Engineer: The target is a host attachment protein, or one domain of it: MDKMKVGTGDWVVVCDGRKALILENIGDSMFPNLHTKEVHEHENERTSAQGADAPGSVQQSFGQARSSVEQTDWHDQAERAFLKQIADRLHHAVLSGETKAVTMVASPRALGMIRADYSDAVRKVLHGEVHKDLVKLPVYEIEKQLLA

The starting design is an 81-residue minibinder: MEIKLEEEENEEQNKGDRRRVAKIEEDGKVKYIAYLKEYDGKIRINLWKGKKPVKSKQEKAEFTKENSKKLVEKVLKEVEQ

In silico complex, binder last:
Amino acid sequence: MDKMKVGTGDWVVVCDGRKALILENIGDSMFPNLHTKEVHEHENERTSAQGADAPGSVQQSFGQARSSVEQTDWHDQAERAFLKQIADRLHHAVLSGETKAVTMVASPRALGMIRADYSDAVRKVLHGEVHKDLVKLPVYEIEKQLLA
Amino acid sequence: MEIKLEEEENEEQNKGDRRRVAKIEEDGKVKYIAYLKEYDGKIRINLWKGKKPVKSKQEKAEFTKENSKKLVEKVLKEVEQ
């Protein structure tokens, strides 16, 4: 398990497609102390449970694949929208001077989704990405898994 | 200087996380803020003066108010000579 270093005031953002913890290190790199700044949650929405998740069942000879993409993407679209909100929040935090360094902690899938929405300002302060799905853990456990 | 300790009560995501804040006042004004937490059988302290981090350390001790205050006093002595 990789241990990372964060400086004073660095943000560690731990998220999945439904919840994000924005943590700030109020210690230093030798003796870190991740303190919760923000908790973001996206309310789950569910259409009819099984039918909403089904691939498009109708084959049309001239447009055959693409309605199925829309139907199978409801969960993806909700998750992408949530992660875009997180990316937008990070953009504003960087521009306002709330932070100068960000590390993202999320599954490879969630990281893949949010990367498309990083602004140039966020990309310049992104110090790293940790491919772990830790958002469900208490902060003290997240800290233990990430930091020395 | 006067040291005032407060416990930080936590939301669900911080359950089981034990933390304190110490405000160190001089002449009725907050001169330092120390953040303390329990970490692996130790007390970790992060001392700030205004918006500037000044000193951090950790020592093996039970996370009691008495030990927290003693550690704050020790760190203040190191910082102020």

Where do they meet?

Analyst: Binder strands cover the target's I26–N33 loop and nearby T8, while a binder loop reaches target L21, V139 and Y140. All structures and outcomes here are predictions, untested by experiment. Each variant is compared with the parent, the best design so far.

Engineer: What do G16F and Y39Q do?

Analyst: Computed binding goes down. Binder F16 finds no steady partner, and Q39 only grazes target E143, where tyrosine also brushed K144 and A148. Such faint contacts explain little.

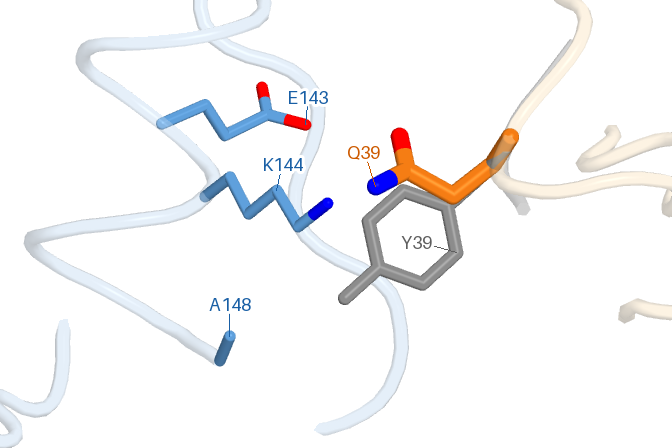
Y39Q near target E143, K144 and A148, with the old side chain gray, the new one orange and target residues blue. Here and below, any dashes link polar atoms that lie close in one sampled model; the discussion ignores those that don't recur across predictions.

Engineer: And E8S, R19L and K37T?

Analyst: Predicted binding is reduced. Binder L19 rests on target H35, giving up arginine's hydrogen bonds to N33 and L34. T37 hydrogen-bonds to target N33 but cannot keep lysine's salt bridge with E143. The pose also shifts, obscuring the cause.

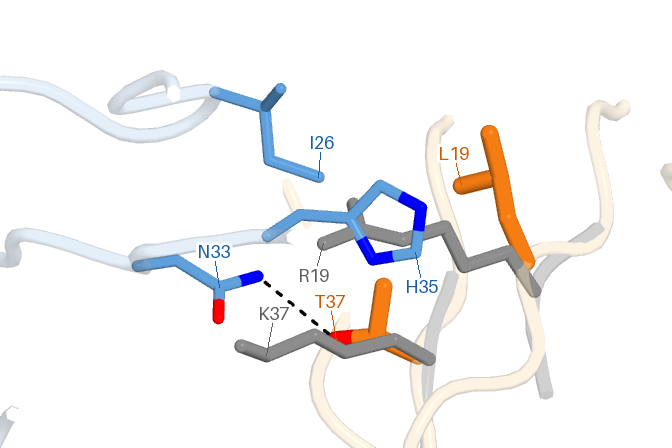
R19L and K37T with target I26, N33 and H35, the old binder overlaid on the new pose.

Engineer: What about N14D with K37R?

Analyst: Predicted binding is essentially unchanged, despite new hydrogen bonds from binder D14 to target T36 and from R37 to target N33. Arginine, still positive, preserves the E143 salt bridge.

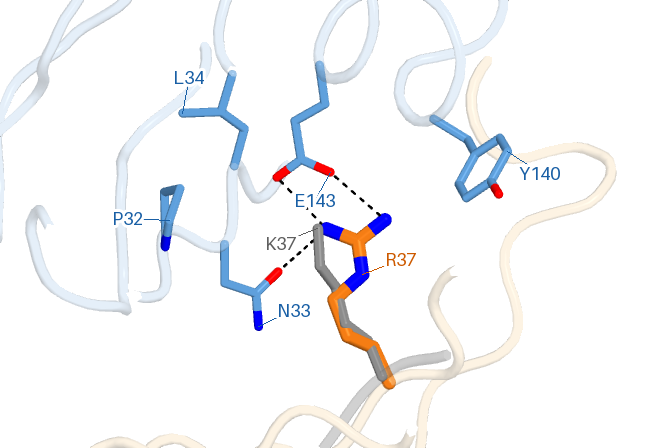
K37R beside target N33 and E143.

Engineer: Y39H and S56Q?

Analyst: They come out behind in the prediction. Binder H39 makes no steady contact, Q56 trades target F31 for G27 and D28, and binder N46 loses its hydrogen bond to the F31 backbone.

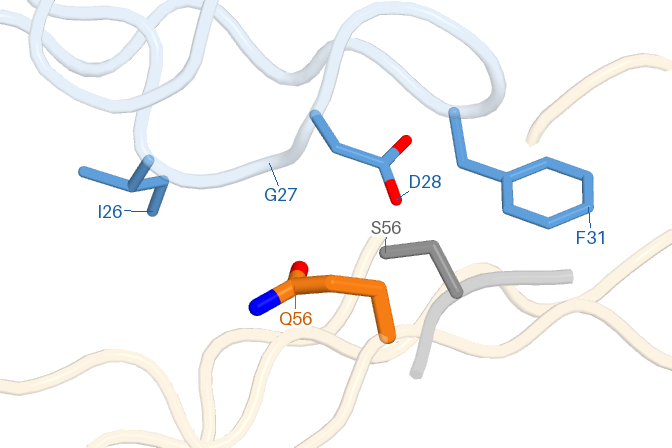
S56Q near target G27, D28 and F31.

Engineer: How do R19D and K57E fare?

Analyst: Computed binding stays about level. Binder D19 loses the hydrogen bonds to target N33 and L34, but a new salt bridge between binder D40 and target K144 may compensate.

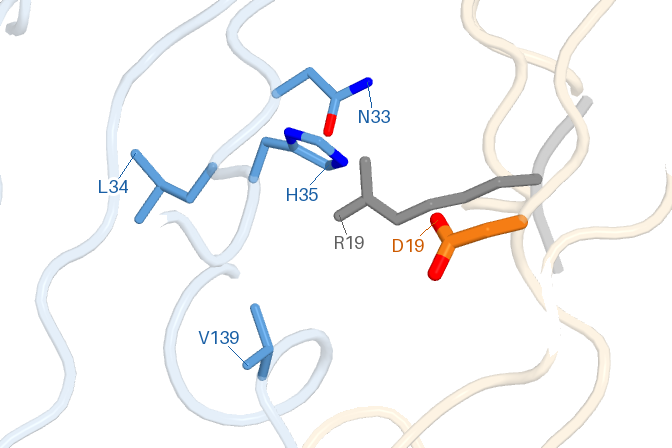
R19D near target N33, L34 and H35.

Engineer: Q13S, Y39E and R44A?

Analyst: Predicted affinity decreases sharply, and no reliable complex emerges. In the parent, binder Q13 meets target L21 and V139, while R44 lies against target F31 and P32. Shortening both may remove too much support.

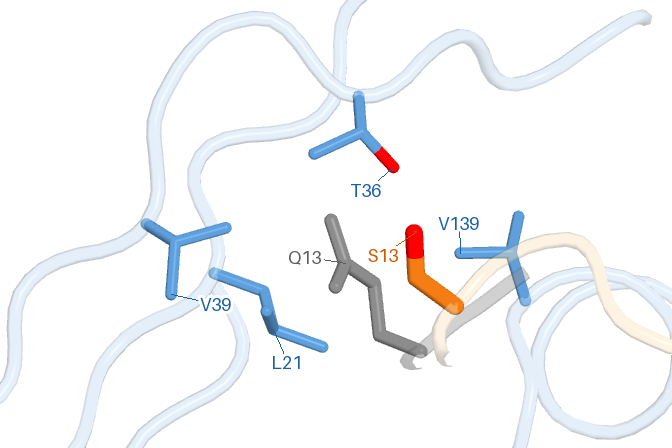
Q13S with target L21, T36, V39 and V139.

Engineer: What happens with R44W, P53T and K57I?

Analyst: This variant is predicted to bind far worse, and its placement is uncertain. It alters the binder's contact with target T8 at position 53 and again removes R44, which hydrogen-bonds to the target's P32 backbone.

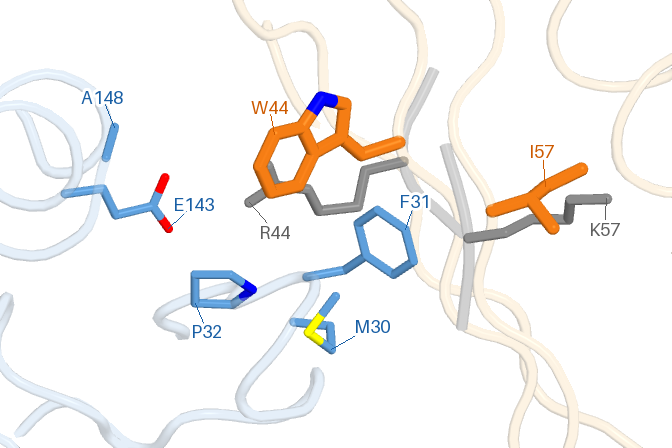
R44W and K57I near target F31 and P32.

Engineer: Q13L, N14S and N46F?

Analyst: Computed binding goes down steeply. Binder L13 and S14 lack steady contacts. F46 sits against target G27, F31 and N33, but its ring cannot make asparagine's hydrogen bonds, and binder R44 stops packing against P32.

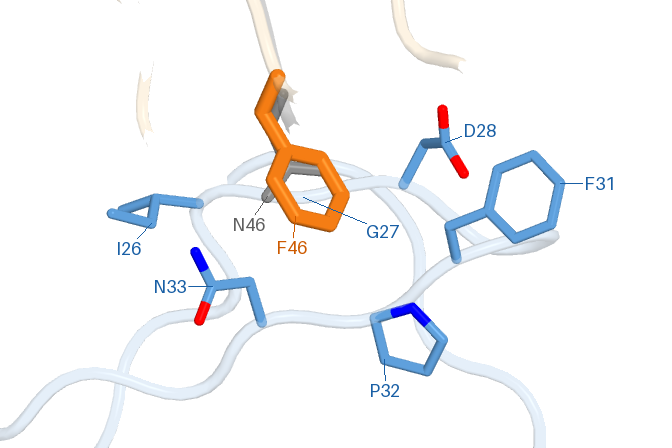
N46F with target G27, F31 and N33.

Engineer: And D17E, Y35S and K57N?

Analyst: Predicted affinity decreases. Small binder S35 scarcely reaches target I26, which tyrosine covered. Binder E17 keeps its contact with target Y140 but brings negative charge close to E143. Either could cost something.

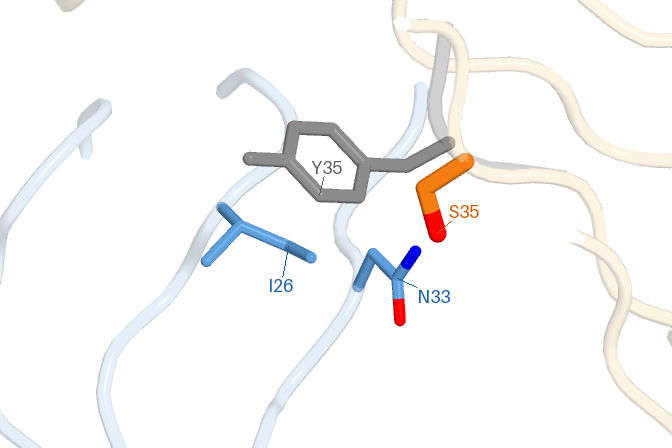
Y35S beside target I26 and N33.

Engineer: D17T with S56Y?

Analyst: The pair comes out far behind in the prediction. Binder D17 lay against target Y140, and S56 against F31. Tyrosine might crowd that loop, but there is no dependable pose to check.

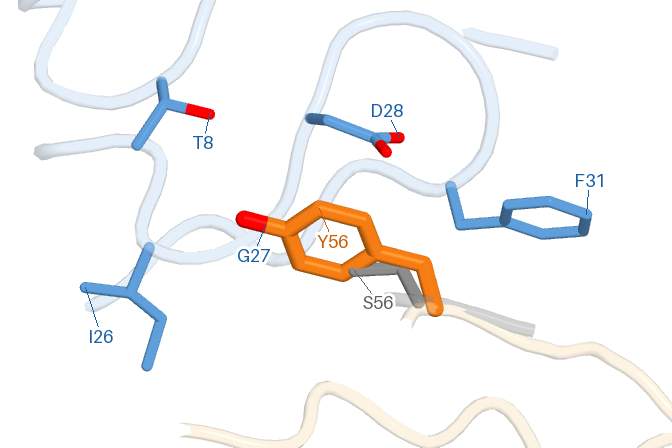
S56Y near target D28 and F31.

Engineer: What about D17Y, K37F and K57F?

Analyst: Predicted binding is greatly reduced, and the model cannot place the binder with confidence. Aromatic rings replace three charged side chains, including the binder lysine that paired with target E143.

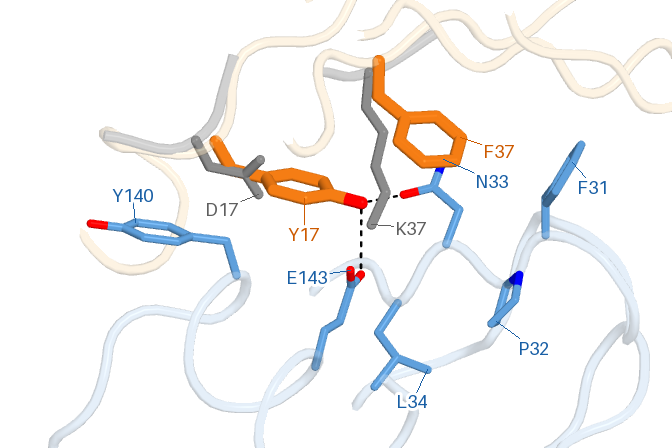
K37F and D17Y near target N33, Y140 and E143.

Engineer: Y35W and K37Y?

Analyst: They are predicted to bind much worse. Binder W35 still covers target I26. Y37 forfeits the E143 salt bridge and hydrogen-bonds to the target's P32 backbone, while binder R44 loses its hold there. Binder R19 picks up E143, apparently without making up the loss.

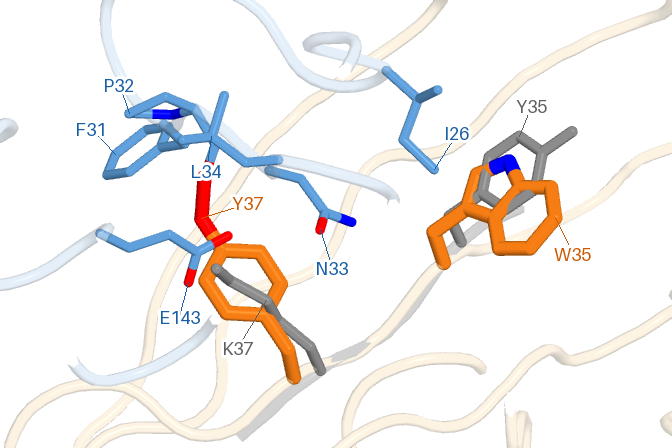
K37Y and Y35W with target I26, P32, N33 and E143.

Engineer: How about N10D and P53L?

Analyst: Computed binding goes up substantially, and this becomes the parent. Proline touched only target T8, whereas the longer leucine also reaches G27 and D28, and binder S56 gains a hydrogen bond to D28. Binder D10 has no steady contact here, so leucine is the likelier contributor, though neither substitution is tried alone.

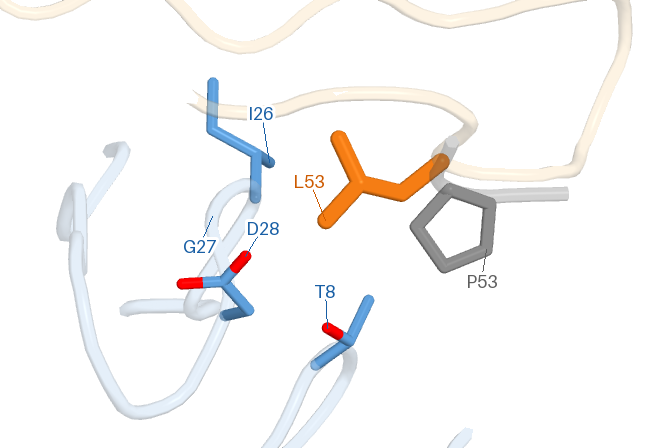
P53L with target T8, G27 and D28.

Engineer: E12Q with K37R?

Analyst: Predicted binding is improved, so both carry forward. Binder E12 had no steady partner, but neutral Q12 settles against target L21, T36 and V39, a largely nonpolar patch that may suit it better. R37 keeps the E143 salt bridge and hydrogen-bonds to target N33. Since K37R appeared earlier in a level variant, Q12 plausibly matters more.

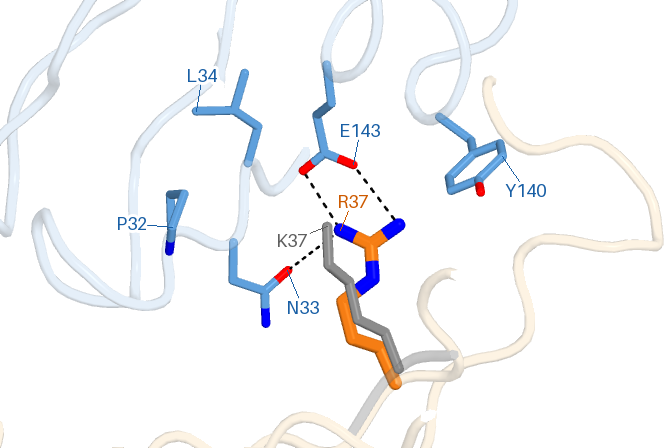
K37R with target N33, L34 and E143.

Engineer: N46F and W48Y?

Analyst: Predicted affinity holds roughly steady, and the parent stays. Binder F46 exchanges hydrogen bonds for packing on target F31 and N33. Y48 loses tryptophan's contact with target T8 but keeps the hydrogen bond to the I26 backbone.

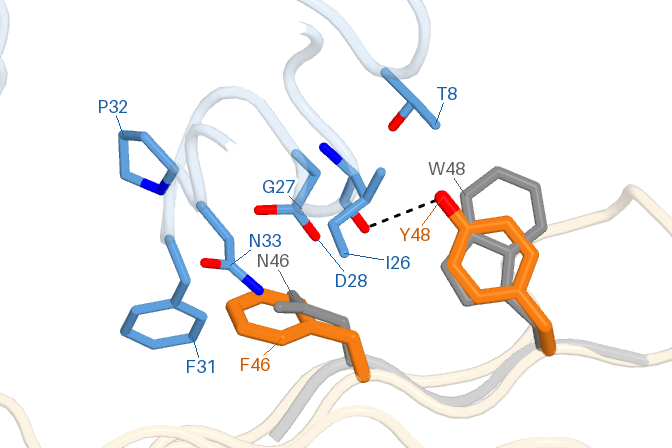
N46F and W48Y near target T8, I26, F31 and N33.

Engineer: What of E9N, Q13L and N46S?

Analyst: The variant comes out ahead in the prediction and becomes the parent. Binder Q13 had come to touch target P138 only lightly, and hydrophobic L13 now rests on V139. S46 retains just the hydrogen bond to target N33, while N9 has no steady partner. Q13L earlier belonged to a much poorer variant, so its value may depend on its neighbours.

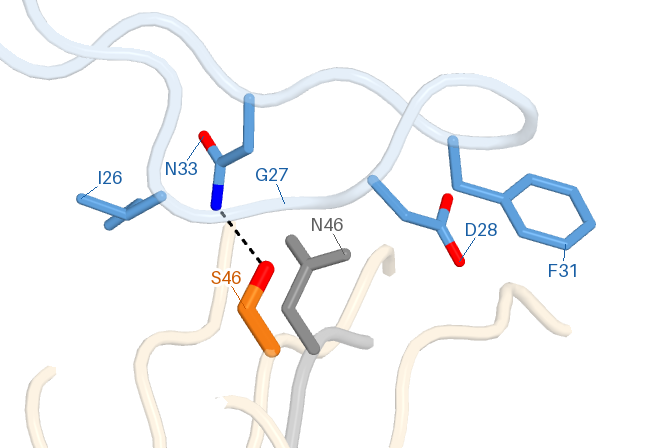
N46S beside target F31 and N33.

Engineer: N14V and S46Y?

Analyst: Computed binding goes down. Binder V14 keeps the contact with target P138, and Y46 adds packing and hydrogen bonds along the target's F31 loop. However, binder L13 leaves V139 and D40 stops packing on Y140, which may outweigh those gains.

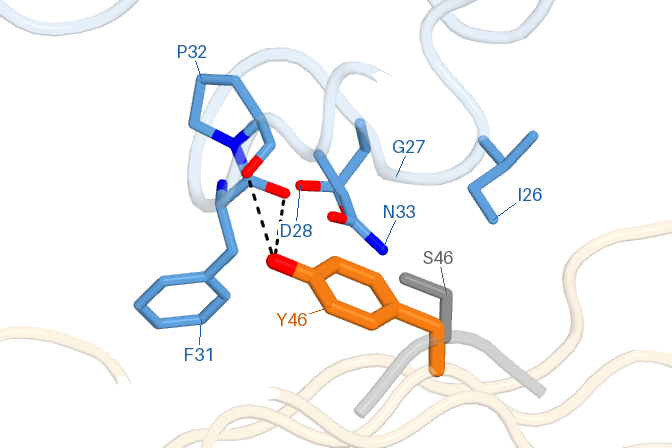
S46Y with target G27, F31, P32 and N33.

Engineer: D10E, Y35L and Y39A?

Analyst: Predicted affinity decreases markedly. In the current parent, binder D10 hydrogen-bonds to target T36 and Y39 lies against Y140, and both contacts vanish. Binder L35 still meets target I26, but Q12 loses its backbone hydrogen bond with V139.

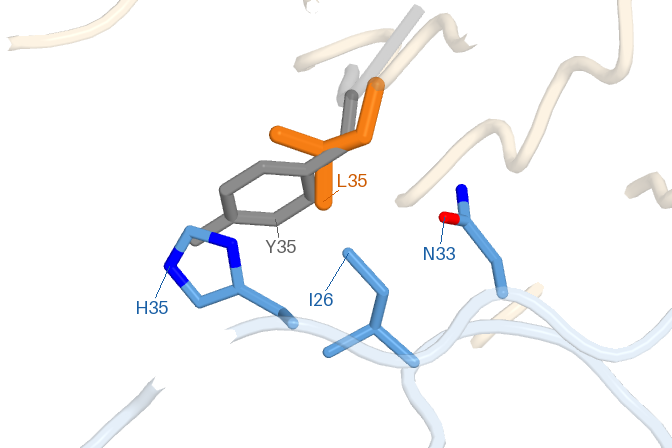
Y35L near target I26, N33 and H35.

Engineer: And Q12V with D17H?

Analyst: The pair is predicted to bind worse. Binder H17 stays on target Y140 and removes the like-charge pairing with E143, yet binder D40 lets go of Y140. The shorter V12 loses all of glutamine's contacts around target L21 and V139, a plausible cause.

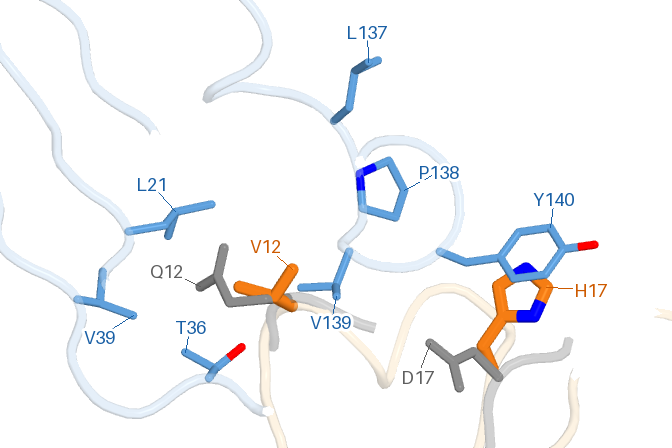
Q12V and D17H with target L21, T36, V39, V139 and Y140.

Engineer: Which design is best overall?

Analyst: The one carrying E9N, N10D, E12Q, Q13L, K37R, N46S and P53L. It is predicted to bind far better than the start, with a confidently modelled interface: MEIKLEEENDEQLNKGDRRRVAKIEEDGKVKYIAYLREYDGKIRISLWKGKKLVKSKQEKAEFTKENSKKLVEKVLKEVEQ

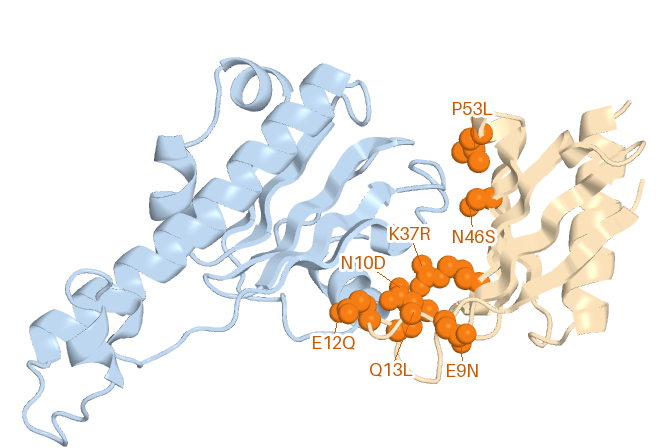
The final complex, with the target pale blue, the binder pale orange and changed side chains as orange spheres.

Engineer: So what does this target want from a binder?

Analyst: The predictions favor holding two regions together. Around the target's I26–N33 loop, they favor binder leucine at 53 for T8, G27 and D28, aromatics at 35 and 48 over I26, and arginine at 44 against F31 and P32. Small serines at 46 and 56 supply hydrogen bonds to target N33 and D28, and lysine or arginine at 37 pairs with E143.

In the other region, they favor binder glutamine at 12 against target L21, T36 and V39, with leucine at 13 on V139 and aspartate at 10 on T36. Binder Y39 and D17 meet target Y140.

Avoid removing the positive charge at binder 37 or replacing R44 or Y39, since every variant doing so is predicted to bind worse. Rings at 46 add contacts but appear in no improved variant. Because substitutions always come in groups, each of these preferences is an inference.